The target is a pyridoxamine 5'-phosphate oxidase family protein from Georgenia yuyongxinii, possibly a single domain of it, and the binder is a 121-residue nanobody. The effects described here, structures and outcomes alike, are a model's predictions and have not been verified by experiment.

Target sequence: MSIKVEVAELGAAMAEHDFAYLLSPGQERPHVVALVPRLVGGELVLDSPGRSALALAGDHPAVTLVFPPRQASGFTLIVDGVVRAVDAESDSSGVPTLTVVPAHAILHRPAVRTS

Starting nanobody: QVQLVESGGGLVQAGGSLRLSCAASGFTSRIAKMRWYRQAPGKEREWVAAIQVGTGDTYYADSVKGRFTISRDNAKNTVYLQMNSLKPEDTAVYYCNVVTQSEEHGVETYWGQGTQVTVSA

Predicted complex (target, then binder):
Amino acid sequence: MSIKVEVAELGAAMAEHDFAYLLSPGQERPHVVALVPRLVGGELVLDSPGRSALALAGDHPAVTLVFPPRQASGFTLIVDGVVRAVDAESDSSGVPTLTVVPAHAILHRPAVRTS
Amino acid sequence: QVQLVESGGGLVQAGGSLRLSCAASGFTSRIAKMRWYRQAPGKEREWVAAIQVGTGDTYYADSVKGRFTISRDNAKNTVYLQMNSLKPEDTAVYYCNVVTQSEEHGVETYWGQGTQVTVSA
């Protein structure tokens, strides 16, 4: 079961989830890191994404954020986006950041039958 | 040590108001968001409201929009839930929740012990 999430509703969808995995394309396998995205002006700001994600963003700006559900019966939020900016120095917290423009978002859950 | 302490619960008539507080202490990692959840007897814990630390943006479950307001006192690491126009269906234990991120510890989630809210018809 998949439900489209409009960008205007992304903040509320993200608020229900604890965190996301950032999937950065690599040569053979994606790089994966857990982080808590912030929504700022309709864009996703990713603090401390790690050296690999920062290095990959230049050549591989298409990324996916996967927000796992808190319960097995819940929805996974999947956000596809494009890195618009890499700030290796700091945001207001003094840490490196990636800024991602969301392009597409869905809530996904395996179809289950409950009696 | 990390502590989340809720207060402000109680018994109230339908249509009434309550203000919940959650005092957060002992955090060394960056607090990324602060939230309220609730759990009614026999039901799963459900999200109620969230505030994004830094921007102050707030988000609400559809069932409480227009009736509940989350706010934060930045100086004291305290989050509040103002609950107006209360209904019997709002009866639950209300939990404070904090999500942190750091390079040393990654993403961590913390829960308070909860405060009971009972709304009589």

The site spans a target helix (G11, A12, M14–E16), the loop after it (H17–F19), a mostly hydrophobic stretch (A34–V40) that includes the charged R38, and the patches D47–S48 and R70, Q71, S73. Numbering is sequential along each chain and follows no antibody scheme. Each variant is built on the best design so far, the baseline, and compared with it.

Computed for Y59R, in CDR2: much weaker binding. The binder's Y59 rests against G11, A12 and A15 of the target helix, and with arginine no reliable complex emerges. These small residues offer a flat, nonpolar surface that probably suits a ring better than a flexible, charged chain.

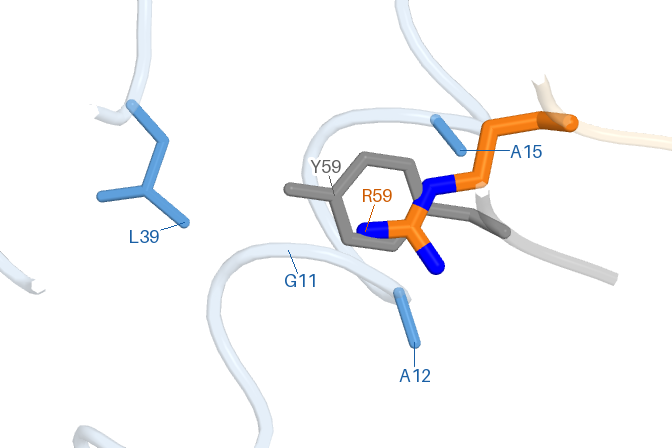
Y59R beside target G11, A12, A15 and L39, with the old side chain gray, the new one orange and the target's residues blue. Each close-up shows one of several predicted models, with close polar atoms joined by dashes; a bond that most other predictions lack is treated as absent in the text.

For T100S, in CDR3, predicted affinity stays about flat. Threonine and serine both just graze target V36, so the lost methyl seems to contribute little. The binder's V99 picks up contact with target D18, but the swap is not kept.

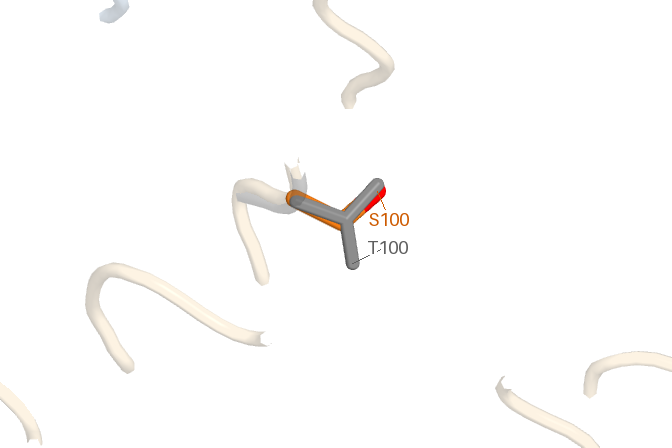
T100S, with no target residue near enough to draw.

Versus the baseline, Y59P is predicted to bind far worse. Tyrosine's cover over target G11, A12 and A15 gives way to an uncertain binding arrangement. Proline has little reach and may also distort the binder's backbone.

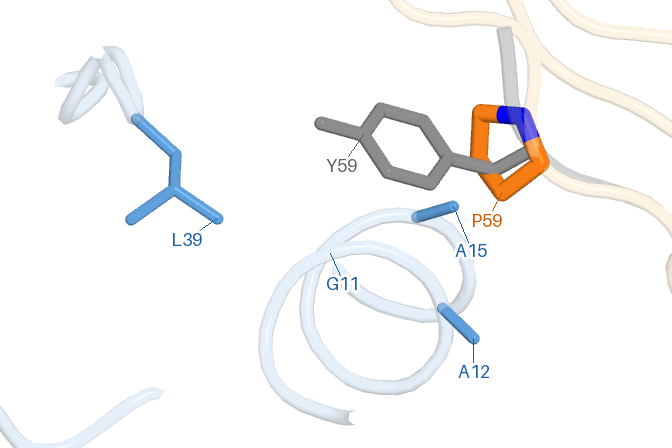
Y59P beside target G11, A12, A15 and L39.

Y59L likely makes a much poorer binder than the baseline. The model cannot place this variant with confidence. Leucine is nonpolar but shorter and branched, which suggests that hydrophobicity alone cannot replace tyrosine against the target helix.

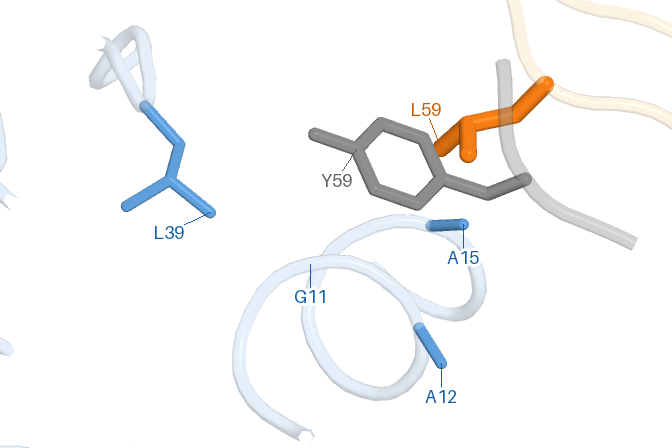
Y59L beside target G11, A12, A15 and L39.

The computed result for T109H, in CDR3, is much weaker binding. The threonine only brushes target D18, yet histidine leaves no dependable complex. So light a contact does not explain the loss, though the ring may crowd the interface or disturb the loop.

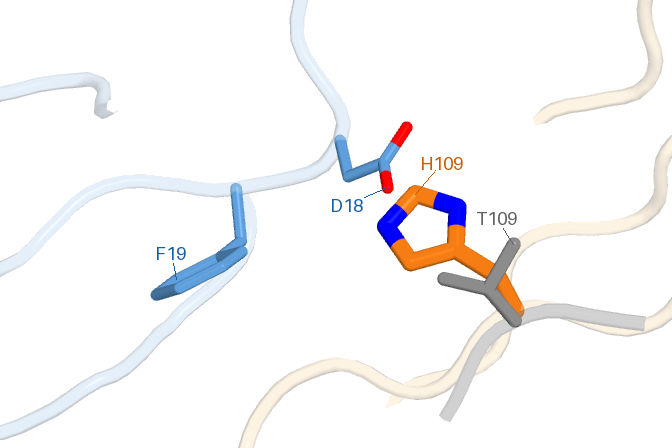
T109H laid onto the baseline's pose, near target D18 and F19.

With K33Y, in CDR1, predicted affinity goes up. Lysine hydrogen-bonds to the backbone of target M14 and H17, whereas tyrosine lies against A15 and V36. Elsewhere, the binder's W47 gains contact with target A12 and its V99 with V36, while its R35 stops packing on D18 but keeps their salt bridge. The binder's R45 also comes near the like-charged target R70. Covering nonpolar surface apparently outweighs the lost hydrogen bonds, and K33Y enters the baseline.

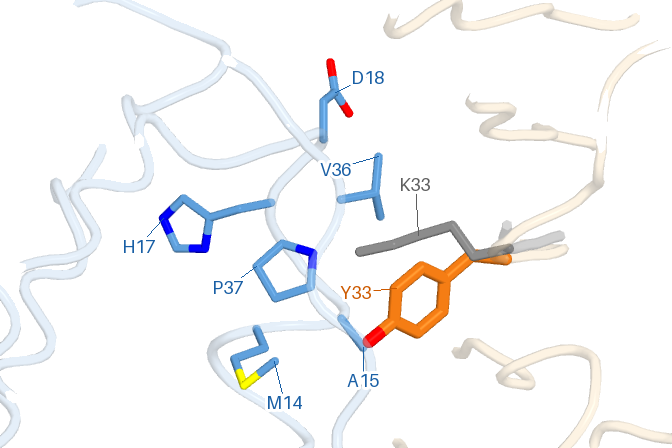
K33Y among target M14, A15, H17, D18, V36 and P37.

Against this new baseline, Y59H is expected to bind far worse. No convincing complex replaces the one with tyrosine on target G11, A12 and A15. Histidine is aromatic, but its smaller, more polar ring probably covers this patch poorly.

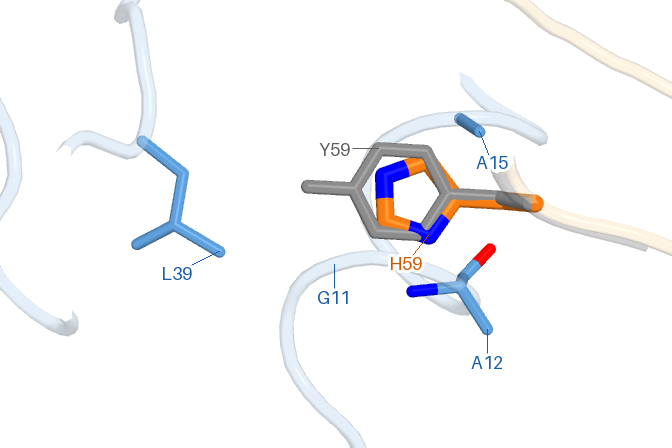
Y59H beside target G11, A12, A15 and L39.

T100S, now alongside Y33, is likely on par with the baseline. Again either side chain only skims target V36, and the binder's V99 gains contact with D18. T100 stays.

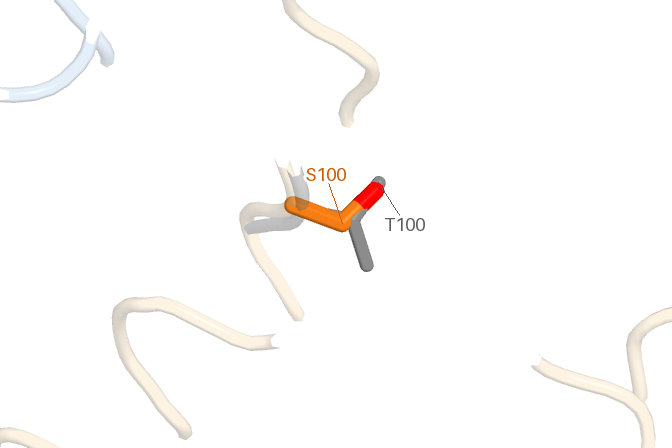
T100S, with no target residue within drawing range.

Modelling R35F, in CDR1, gives much weaker binding. The binder's R35 forms a salt bridge with target D18 and hydrogen-bonds to the backbone of A15 and H17, despite the nearby positive charge of R70. Phenylalanine can supply neither interaction, a plausible reason why the model finds no settled pose.

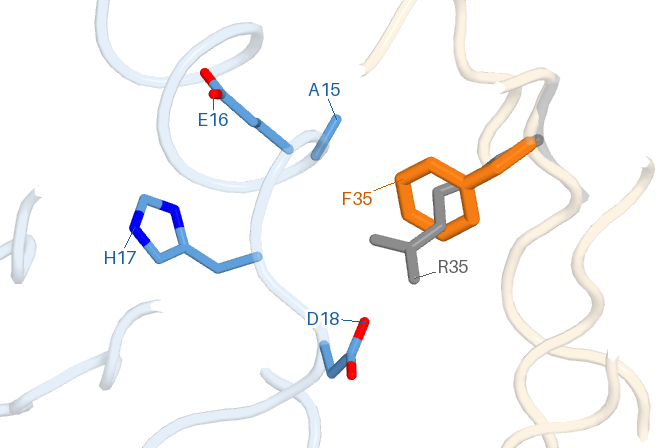
R35F laid onto the baseline's pose, near target A15, E16, H17 and D18.

For R35Y, predicted affinity drops steeply. The binding mode again becomes uncertain. A hydroxyl can donate a hydrogen bond, but it seems no substitute for a charged group that engages target D18 and the neighboring backbone together.

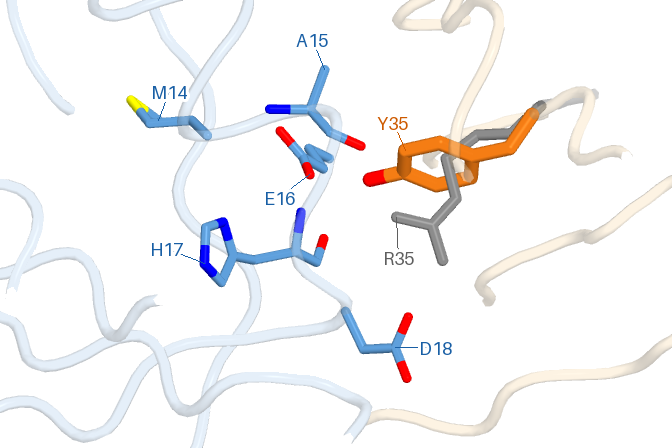
R35Y laid onto the baseline's pose, near target M14 through D18.

Compared with the baseline, Y59E binds far worse in the model. No trustworthy pose is found once the ring leaves target G11, A12 and A15. Negative charge does no better than positive, consistent with a patch that prefers a broad, neutral face.

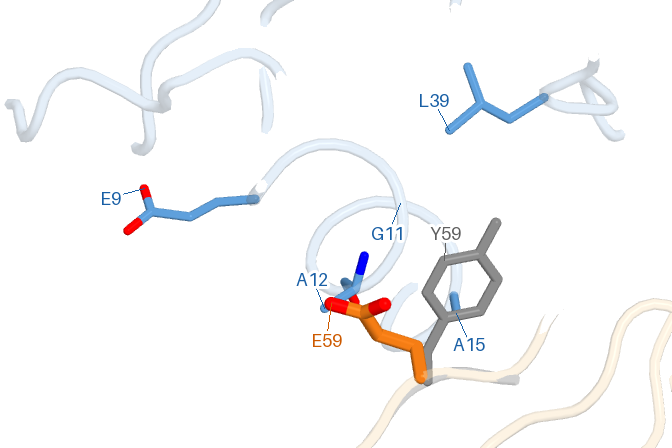
Y59E laid onto the baseline's pose, near target E9, G11, A12, A15 and L39.

T100L likely binds about as well as the baseline. Leucine, like threonine, hardly reaches target V36. The binder's Q101 gains packing on V36 and its V107 on A34, while its A32 loses V36 and its E103 loses S48. These shifts may cancel out, and the swap is dropped.

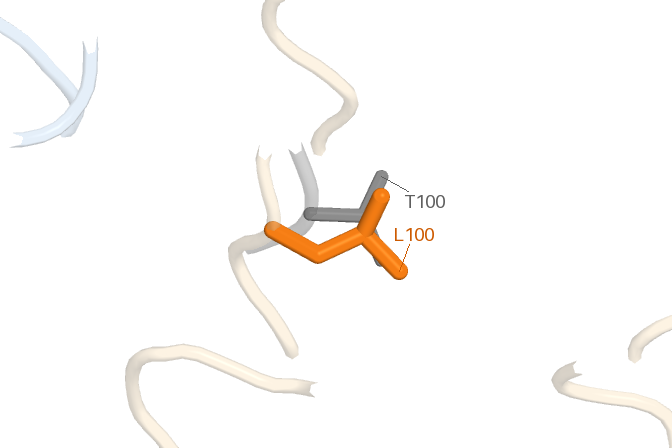
T100L, with no target residue close enough to show.

Computed for Y33L: much weaker binding. Tyrosine spans target A15 and V36, while leucine yields no credible complex. It offers neither the ring's broad face nor the original lysine's hydrogen bonds, which may be why both of those work better here.

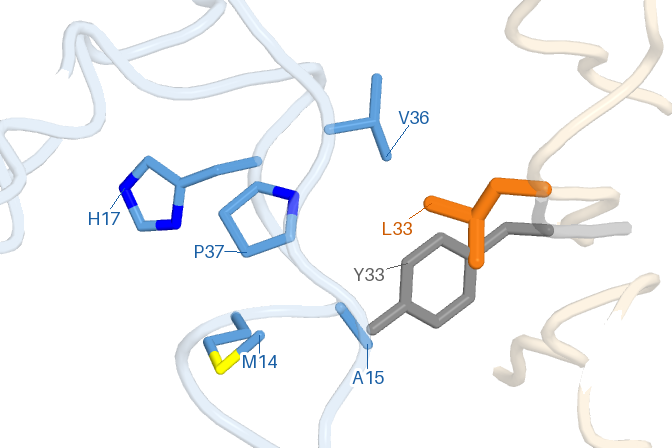
Y33L among target M14, A15, H17, V36 and P37.

With G54S, in CDR2, predicted affinity rises. Glycine has no consistent contact with the target, and serine touches R38 only lightly. That hardly accounts for the gain, though serine might also steady the loop. G54S joins K33Y in the baseline.

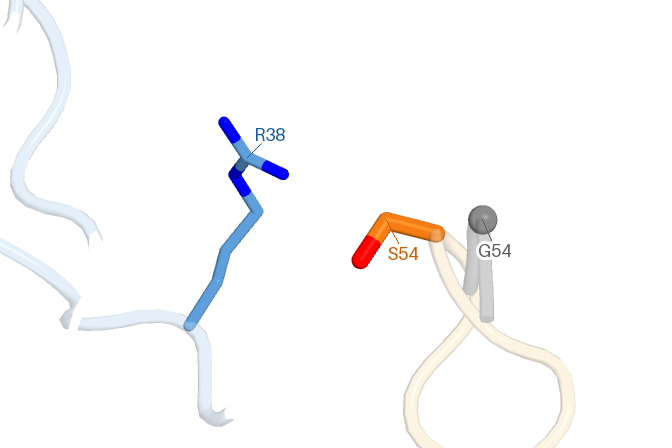
G54S near target R38.

Versus the updated baseline, R35Y is predicted to bind far worse. Removing the arginine that holds target D18 and the A15 and H17 backbone again leaves the complex unresolved. S54 evidently does not compensate.

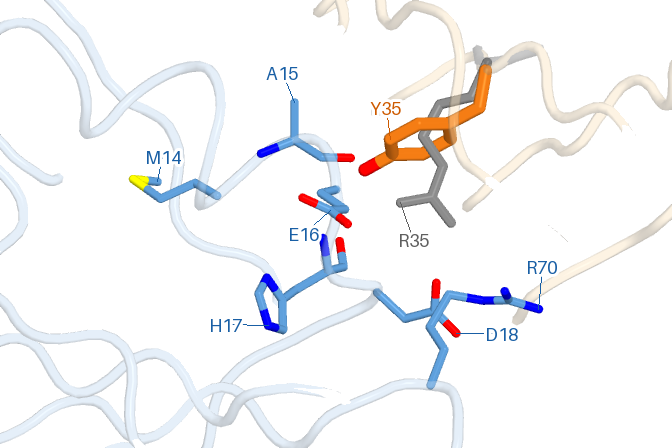
R35Y laid onto the baseline's pose, near target M14 through D18 and R70.

A32Y, in CDR1, likely makes a better binder than the baseline. Alanine contacts only target V36. Tyrosine keeps that contact, lies against R38 and hydrogen-bonds to D47. A ring with a polar tip seems well matched to this border between nonpolar and charged surface, and the swap is kept.

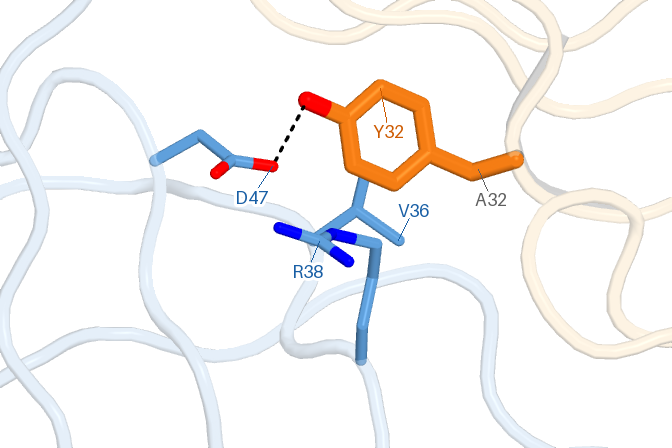
A32Y among target V36, R38 and D47.

The best design overall carries A32Y, K33Y and G54S. It has a confidently modelled interface and is predicted to bind far better than the starting nanobody.

Final nanobody: QVQLVESGGGLVQAGGSLRLSCAASGFTSRIYYMRWYRQAPGKEREWVAAIQVSTGDTYYADSVKGRFTISRDNAKNTVYLQMNSLKPEDTAVYYCNVVTQSEEHGVETYWGQGTQVTVSA

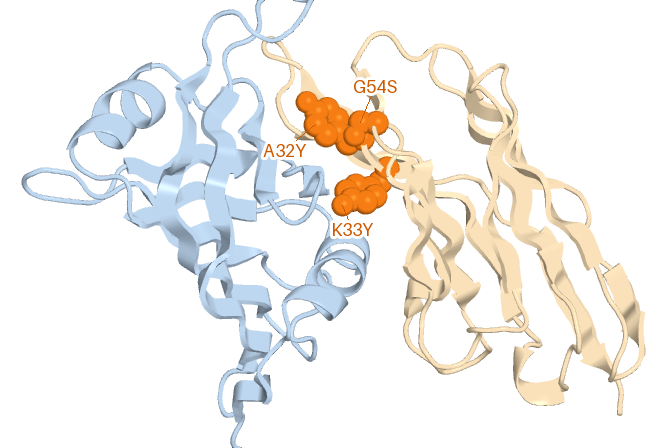
The whole final complex, with the target pale blue, the binder pale orange and the side chains that differ from the start as orange spheres.

For this target, the predictions favor tyrosine at three binder positions: 59 over the helix's G11, A12 and A15, 33 across A15 and V36, and 32 where V36 meets R38 and D47. They favor arginine at binder position 35, pairing with target D18 and the adjacent backbone, and serine over glycine at 54. Supporting contacts, untested by swaps, include the binder's R30 with target D47, Q52 with R38 and L39, Q101 and V107 around L35 and V36, framework W47 on the helix, and Y37 and W111 on R70.

Binder position 100 accepts threonine, serine or leucine with little predicted difference. The modelled results argue against charged residues, proline, leucine or histidine at 59, leucine at 33, and phenylalanine or tyrosine at 35. They also disfavor histidine at 109, a reminder that a lightly contacting position is not always free to change.